# Nanobody variants against an insect TTC7B_2 protein

The target was the TTC7B_2 protein from Neoptera, possibly a single domain of it: MASKKGATLRIENEIDKYRGEGNWKKVIELADHLRELYPNNECLANFLSGEGKLESFLEQTPPIDANITKAKSGLVEANKYLLAAANERDKQAIVVLDAHLLLGKLHYAIGLYEEALHHYQQAELHTLTEKQLPNRSLRIVAESYAIKGTKKCSETINRKIQ

The starting binder was a nanobody (VHH) of 126 residues: EVQLVESGGGLVQPGGSLRLSCAASGFTFEKEDTIHWVRRAPGKGEELVARINLRSGSTYYADSVKGRFTISADISKNTAYLQMNSLRVEDTAVYYCARTKRVRLPGGGSRYEGHWGQGTLVTVSS

The predicted pose of the binder on its target:
């Protein structure tokens, strides 16, 4: 009988390769295979499907004010996957935090700045620079700090303080 | 008892061909099923080789086998196949058949239910 302990080594390496290349179509396809064949990895599979759909959309439709209406309709599926990953209790706690960071990016892209900041708080973004993170997370963390520092989010933060 | 039985493995020279079969026992393949071939080579993790959705007929192949391997299924014979051509030494592995289908959960949502075969050994050697 084939063992499933650590069974994702090769597929995870291939997924990380395609993520680095920005080949989001392949990432989504392999996430589907991961979800179907390895049910203990459902949280990671949902995260990867959500990431792939979010990033492929934003490549064509950058997160600027002019695109908010398009993004609200175009990111519905990515949002569902990322929410599923963020709400799962499983052994991959870092993946759950990464899902919240991408939900922050997603809500920023649809103009919901208070929701974006809420997700960054759920991810405990302020503590993540103190952790040794996998390479998968480094870009996402850097992007989250950049988004939090935008004028839109800074104005939202200042309003809540007052 | 629900089982998948692979057959057709063996020793073959580089450049040769083999046809693997995956027969369902104790159940029948349905349009809702997806059939997968997965291989495990010595010292390596599992590789997703090929996949076919029985409803749509759509297929997936790993880059390492694309153009050389062909997955197919015959629901009336309750059997799926992997035609392996232009075999290379790096194709040496135990090949597993797996069947998955999406099942609905009470209260909404769904998850995948899967069954794995015992595997068949393919050795590509001079």
């Amino acid at each position: 009988m084939a063992s499933k302990k650590g069974a994702t080594l090769r597929i995870e390496n291939e997924i990380d390769k395609y993520r680095g290349e920005g080949n989001w179509k392949k990432v989504i396809e392999l996430a589907d295979h991961l979800r179907e064949l390895y049910p203990n990895n459902e949280c990671l599979a949902n995260f990867l499907s959500g990431e792939g759909k979010l990033e492929s959309f934003l490549e064509q439709t950058p997160p600027i004010d002019a695109n908010i209406t398009k993004a609200k309709s175009g990111l519905v599926e990515a949002n569902k996957y990322l929410l599923a990953a963020a709400n799962e209790r499983d052994k991959q706690a870092i993946v759950v935090l990464d899902a919240h960071l991408l939900l922050g990016k997603l809500h920023y892209a649809i103009g919901l700045y208070e929701e974006a900041l809420h997700h960054y708080q759920q991810a405990e973004l302020h503590t993540l620079t103190e952790k040794q993170l996998p390479n998968r997370s480094l870009r996402i963390v850097a992007e989250s700090y950049a988004i939090k520092g935008t004028k839109k989010c800074s104005e939202t933060i200042n309003r809540k303080i007052q | 008892e629900v089982q998948l039985v692979e057959s057709g493995g063996g020793l073959v020279q580089p450049g040769g061909s083999l046809r693997l079969s995956c027969a369902a026992s104790g159940f029948t393949f349905e349009k809702e099923d997806t059939i997968h071939w997965v291989r495990r080579a010595p010292g390596k993790g599992e590789e997703l080789v090929a996949r076919i959705n029985l409803r749509s007929g759509s297929t997936y192949y790993a880059d390492s086998v694309k153009g050389r391997f062909t997955i197919s299924a015959d629901i009336s014979k309750n059997t799926a196949y992997l035609q392996m051509n232009s075999l290379r030494v790096e194709d040496t592995a135990v090949y597993y058949c797996a069947r998955t289908k999406r099942v609905r959960l009470p209260g909404g949502g769904s998850r995948y239910e899967g069954h794995w075969g015992q595997g068949t050994l393919v050795t590509v050697s001079s």

Residues are numbered sequentially along each chain, without an antibody numbering scheme. All structures and effects on binding described here were predicted by computation, and none was measured.

The site was mostly helical. On the target, the acidic E29, D32 and E36 lay along a stretch that also offered L30, H33 and L37 for packing, together with the basic K26 and R35. The loop residue Y38 and helical residues including A7, R10 and Y18 extended the surface.

In the starting design, target E36 took hydrogen bonds from binder H36 and T100, formed a salt bridge with binder R51 and rested against binder Y112. The nanobody's framework also took part, with L48 against target H33, W116 against target L37 and Y38, and salt bridges from E47 and D63 to target R10 and K26, respectively. This design served as the first lead.

## 1. Y112I

Predicted affinity fell with Y112I, in the binder's CDR3. The tyrosine had packed against target E36, whereas the isoleucine candidate could not be placed reliably on the target. A short, branched side chain may be a poor substitute for the broad face of a ring. The starting design remained the current lead.

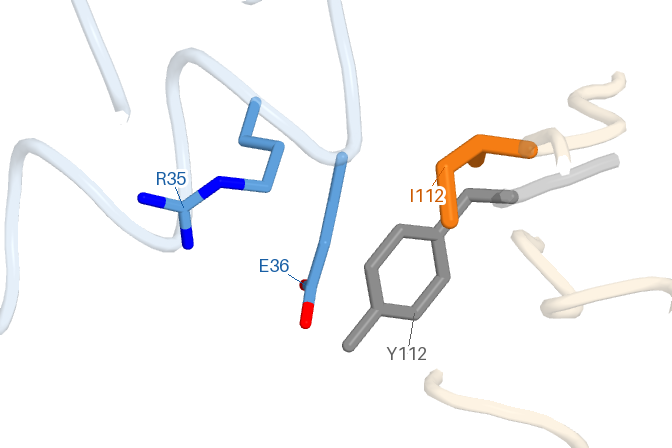
Binder mutation Y112I, with the old side chain in gray, the new one in orange, and target R35 and E36 in blue. Throughout, dashed lines are the polar contacts of just the one model drawn; only those that persist from model to model count as bonds in the text.

## 2. R51D

The CDR2 mutation R51D lowered predicted affinity and was set aside. Besides its salt bridge to target E36, the arginine had packed against target H33 and hydrogen-bonded to it. No dependable complex emerged with aspartate, plausibly because it shortened the side chain and brought negative charge toward an acidic surface.

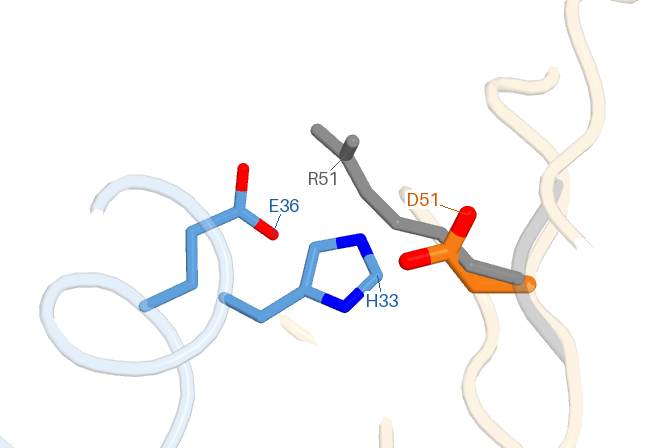
R51D, superimposed on the earlier design's pose, with target H33 and E36.

## 3. E32R and Y112I

When E32R in CDR1 was paired with Y112I, predicted affinity fell. Binder E32 had made no consistent contact, while Y112 had lain against target E36, and the candidate's binding geometry was uncertain. The charge reversal evidently did not make up for replacing the ring, and the current lead stayed.

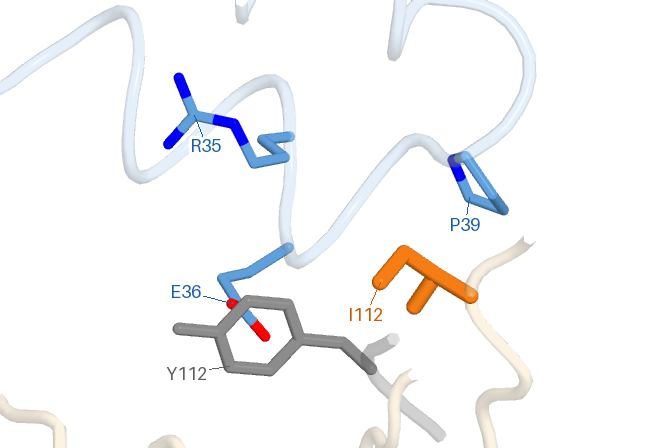
The Y112I mutation of this pair, beside target R35, E36 and P39.

## 4. E30D and Y112I

Combining E30D in CDR1 with Y112I gave a fall in predicted affinity. Binder E30 had no stable partner on the target, so shortening it while keeping its charge offered no obvious replacement for the tyrosine's packing on target E36. The candidate had no trustworthy pose and was dropped.

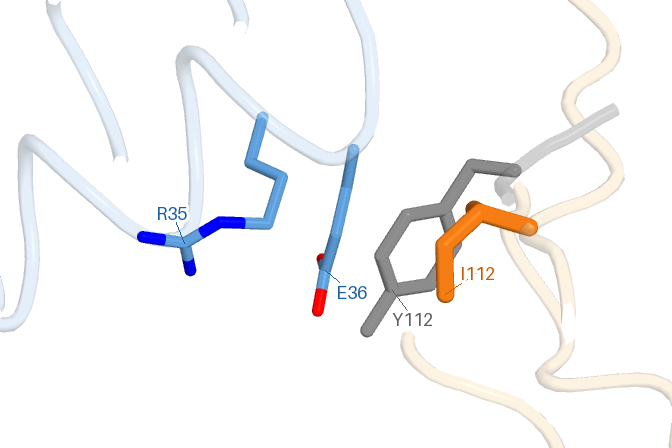
Y112I in the candidate that also carried E30D, with target R35 and E36.

## 5. R51S and T100R

This candidate carried R51S in CDR2 and T100R in CDR3, and its predicted affinity fell below that of the current lead. Both original residues had engaged target E36, one by a salt bridge and the other by a hydrogen bond and packing. Serine may have been too short or arginine too bulky, but the pose was unresolved and the two effects could not be separated.

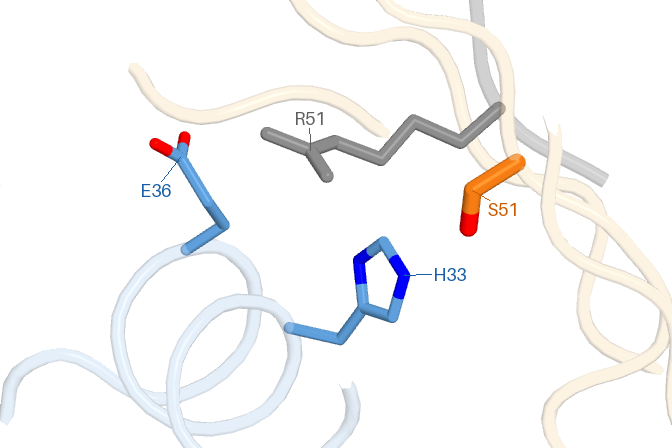
R51S shown with target H33 and E36.

## 6. Y112T

With Y112T alone, predicted affinity fell, leaving the starting design in place. The tyrosine's contact with target E36 gave way to a complex too uncertain to interpret. Polar threonine and nonpolar isoleucine had both fared worse than tyrosine, which suggested that size or flatness mattered more here than polarity.

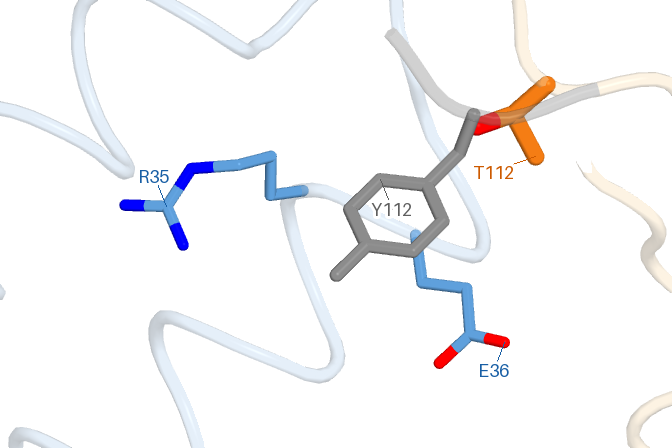
Y112T next to target R35 and E36.

## 7. N53R and G114A

Predicted affinity rose with N53R in CDR2 and G114A in CDR3. Neither position had held a steady contact before. The new arginine formed a salt bridge with target E36, and the alanine's methyl group just reached target E36 and L37.

Meanwhile, binder R51 gave up its bridge to target E36 and its hydrogen bond to target H33, and binder D63 lost a hydrogen bond to target Y18. Extra positive charge by the acidic helix and a little extra nonpolar surface could each have helped, although neither was tested alone. This candidate became the current lead.

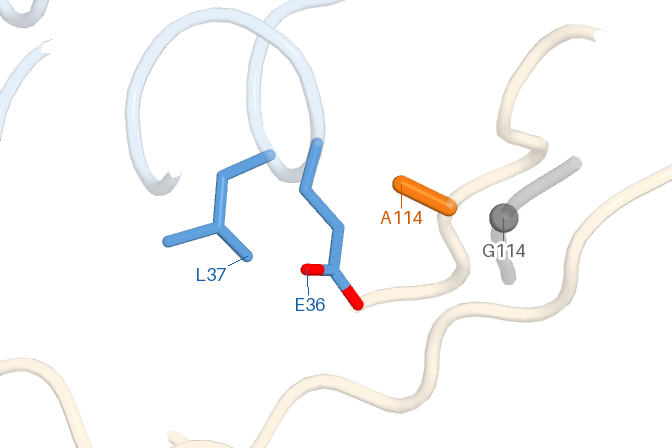
G114A with target E36 and L37.

## 8. R51N and T100M

The pair R51N and T100M sent predicted affinity sharply down and was not kept. In the current lead, binder R51 had packed against target H33, while T100 had hydrogen-bonded to target E36 and touched L37. The candidate gave no reliable pose. Asparagine lacks arginine's reach and charge, and methionine lacks threonine's hydroxyl, so either could have contributed.

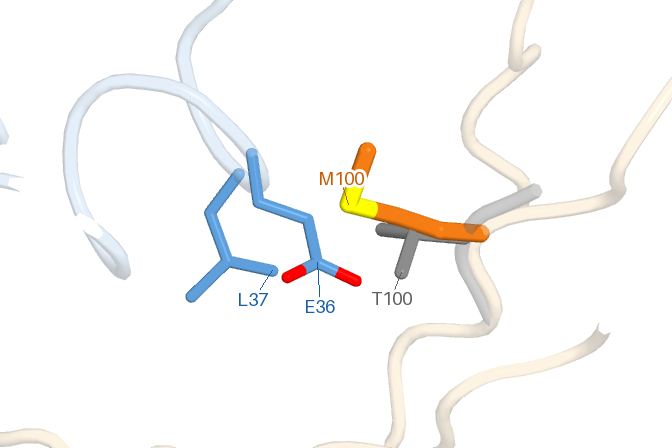
T100M, overlaid on the earlier design's pose, near target E36 and L37.

## 9. R111N and Y112F

Two adjacent CDR3 mutations, R111N and Y112F, raised predicted affinity. Position 111 had no lasting contact before or after. Phenylalanine kept the packing on target E36 and extended it to R35, suggesting that the ring could serve without its hydroxyl.

Elsewhere, binder H36 gained a hydrogen bond and packing with target H33, as binder R51 and Y60 stopped packing there. Binder R39 also came near the like-charged target R10. The gain could not be assigned to one mutation, and both passed into the current lead.

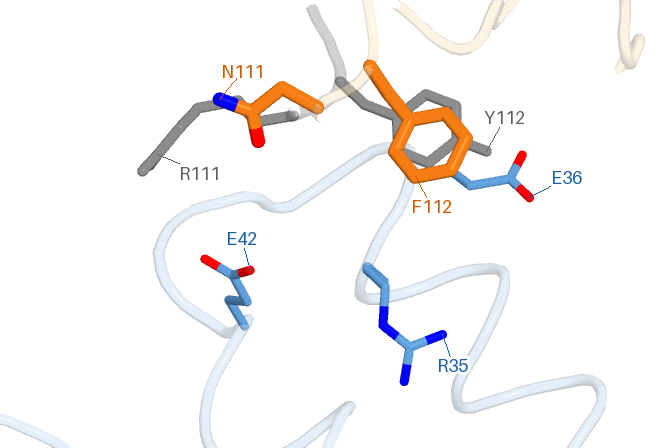
Y112F and R111N with target R35, E36 and E42.

## 10. F112W

Predicted affinity rose when F112W enlarged the same CDR3 side chain, and this became the current lead. Phenylalanine had packed against target R35 and E36, whereas tryptophan in this model packed against E36 only. In the framework, E46 gained contact with target A7, and one like-charge pairing (binder K66, target K26) gave way to another (binder R40, target K4). A broader ring may cover the helix better, but the contacts did not clearly explain the rise.

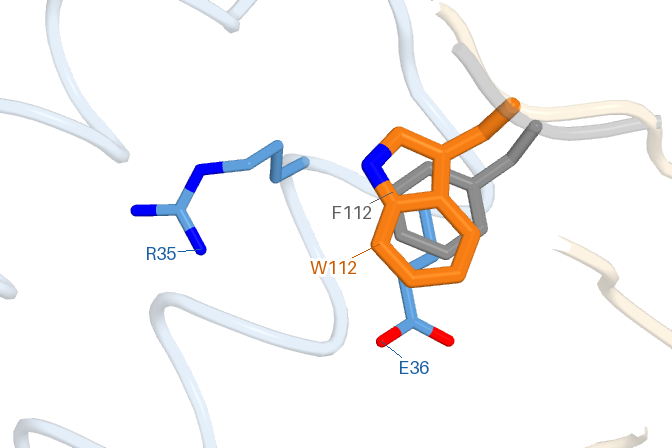
F112W alongside target R35 and E36.

## 11. T34S and T100S

With T34S in CDR1 and T100S in CDR3, predicted affinity rose. Position 34 only grazed target E36 in either form. S100 kept the hydrogen bond and packing with E36 but no longer touched target L37, against which binder A114 now packed.

Binder R40 moved away from target K4, while binder E46 and W116 lost their packing on target A7 and A2, respectively. Removing methyl groups while keeping hydroxyls may have let the surfaces settle together, though neither mutation was isolated. Both were carried forward in the current lead.

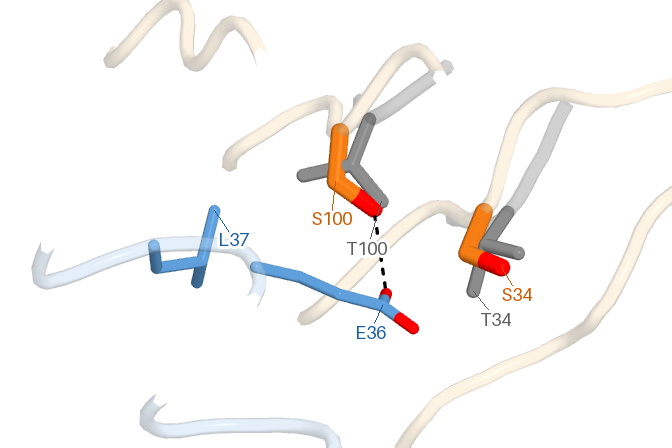
T100S and T34S with target E36 and L37.

## 12. R51Q

The single mutation R51Q produced a large fall in predicted affinity and was discarded. In the current lead, binder R51 had formed a salt bridge with target E29 and a hydrogen bond to its backbone. Glutamine instead hydrogen-bonded to target H33 and E36. The pose shifted, and binder H36 lost its own hydrogen bonds to those same residues. The neutral amide apparently could not replace the charged anchor and may have competed with H36 for partners.

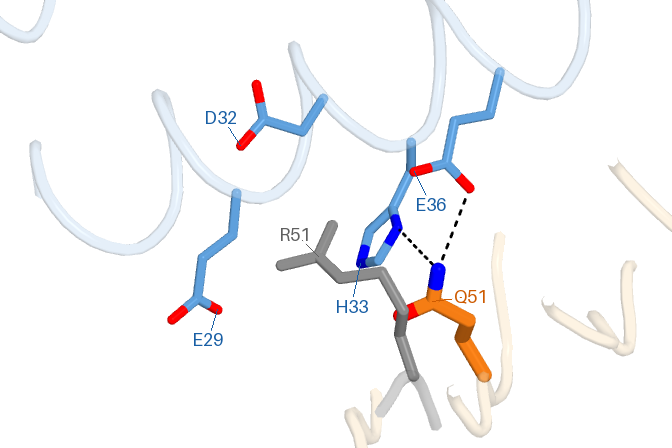
R51Q among target E29, D32, H33 and E36.

## 13. R51K and S100I

Predicted affinity fell steeply with R51K and S100I, so the current lead stood. The original residues had bonded to target E29 and E36, respectively, and the candidate could not be positioned with confidence. Lysine keeps the charge but lacks arginine's flat, hydrogen-bonding guanidinium group, while isoleucine trades a hydroxyl for bulk. Either change might account for the loss.

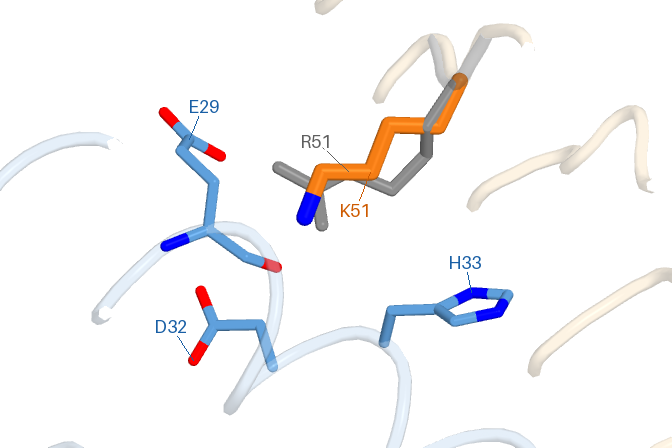
R51K, placed on the earlier design's pose, with target E29, D32 and H33.

## 14. S34H and R51H

Introducing S34H and R51H lowered predicted affinity greatly. Binder H34 hydrogen-bonded to and packed against target E36, which serine had only brushed. However, H51 made just glancing contact with target E29 and E36, and binder R53 lost its bridge to E36. The lost salt bridges from positions 51 and 53 probably outweighed the new contact, and neither mutation was retained.

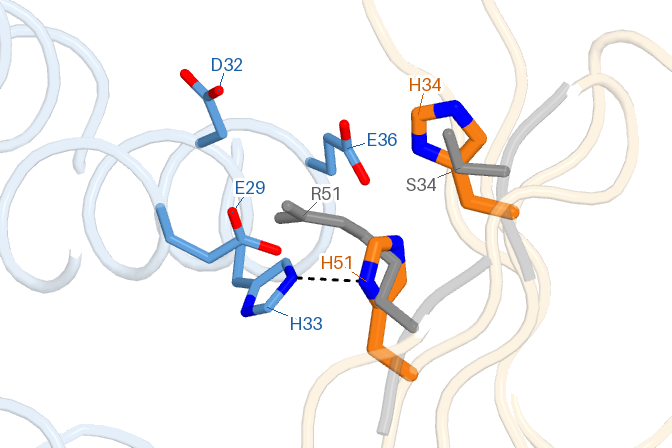
R51H and S34H with target E29, D32, H33 and E36.

## 15. R51E and S100K

For R51E with S100K, predicted affinity fell far below that of the current lead. No credible pose replaced the one in which binder R51 had held target E29 and S100 had held target E36. Glutamate would be expected to repel E29. Lysine, although opposite in charge to E36, may have been too long for the space that serine occupied.

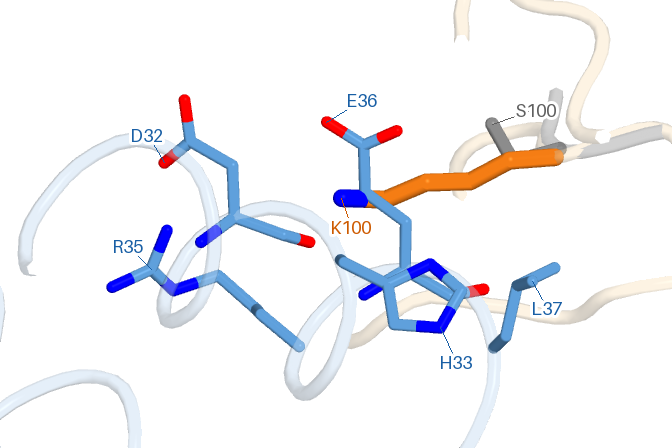
S100K, mapped onto the earlier design's pose, with target D32, H33, R35, E36 and L37.

## 16. R51Y and R53K

The CDR2 mutations R51Y and R53K brought a steep fall in predicted affinity. Tyrosine hydrogen-bonded to target E29 and packed against H33, but could not preserve the salt bridge. Binder R53 had bridged target D32 and E36, whereas lysine scarcely reached E36. Binder L48 and W112 also lost packing on target L30 and R35, respectively. Weaker charge pairing along the helix was a likely cause, and the current lead was unchanged.

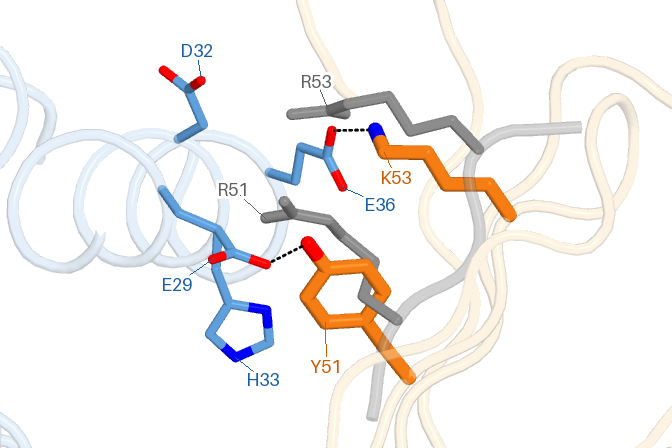
R51Y and R53K facing target E29, D32, H33 and E36.

## The resulting design

Candidate 11 was the best overall. It differed from the start by T34S, N53R, T100S, R111N, Y112W and G114A, and had a confidently modelled interface and much higher predicted affinity.

Its sequence was: EVQLVESGGGLVQPGGSLRLSCAASGFTFEKEDSIHWVRRAPGKGEELVARIRLRSGSTYYADSVKGRFTISADISKNTAYLQMNSLRVEDTAVYYCARSKRVRLPGGGSNWEAHWGQGTLVTVSS

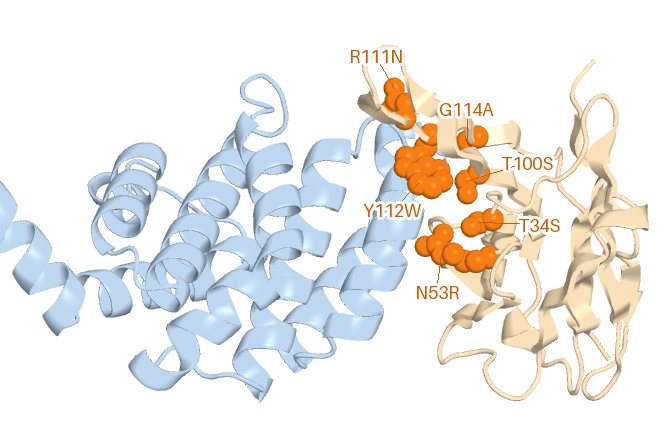
The whole final complex, with the target in pale blue, the binder in pale orange and the side chains that differ from the start as orange spheres.

## What the predictions favor

The predictions favored arginines at binder positions 51 and 53, the first pairing with target E29 and the second with target D32 and E36. The evidence was firmest at 51, where aspartate and glutamine each lowered predicted affinity alone and every paired replacement also lost ground.

In CDR3, they favored an aromatic ring at 112, preferably tryptophan, which lay against target R35 and E36 in the final model. The best design also had a small hydroxyl side chain at 100 for target E36 and an alanine at 114 for target L37, although each arrived with another mutation.

Unvaried binder residues carried much of the remaining modelled interface. H36 hydrogen-bonded to target H33 and E36, while L48, Y60, A98 and W116 between them covered target L30, H33, L37 and Y38. Binder E46 hydrogen-bonded to target A7 and Y38, and binder E47 and D63 paired with target R10 and K26.

The predictions argued against acidic or neutral residues at binder position 51 and small branched ones at 112. Bulky residues at 100 also merit caution, though they were only tried alongside a loss of R51. New hydrogen bonds to this acidic helix did not raise predicted affinity in the candidates that gave up the salt bridge to target E29.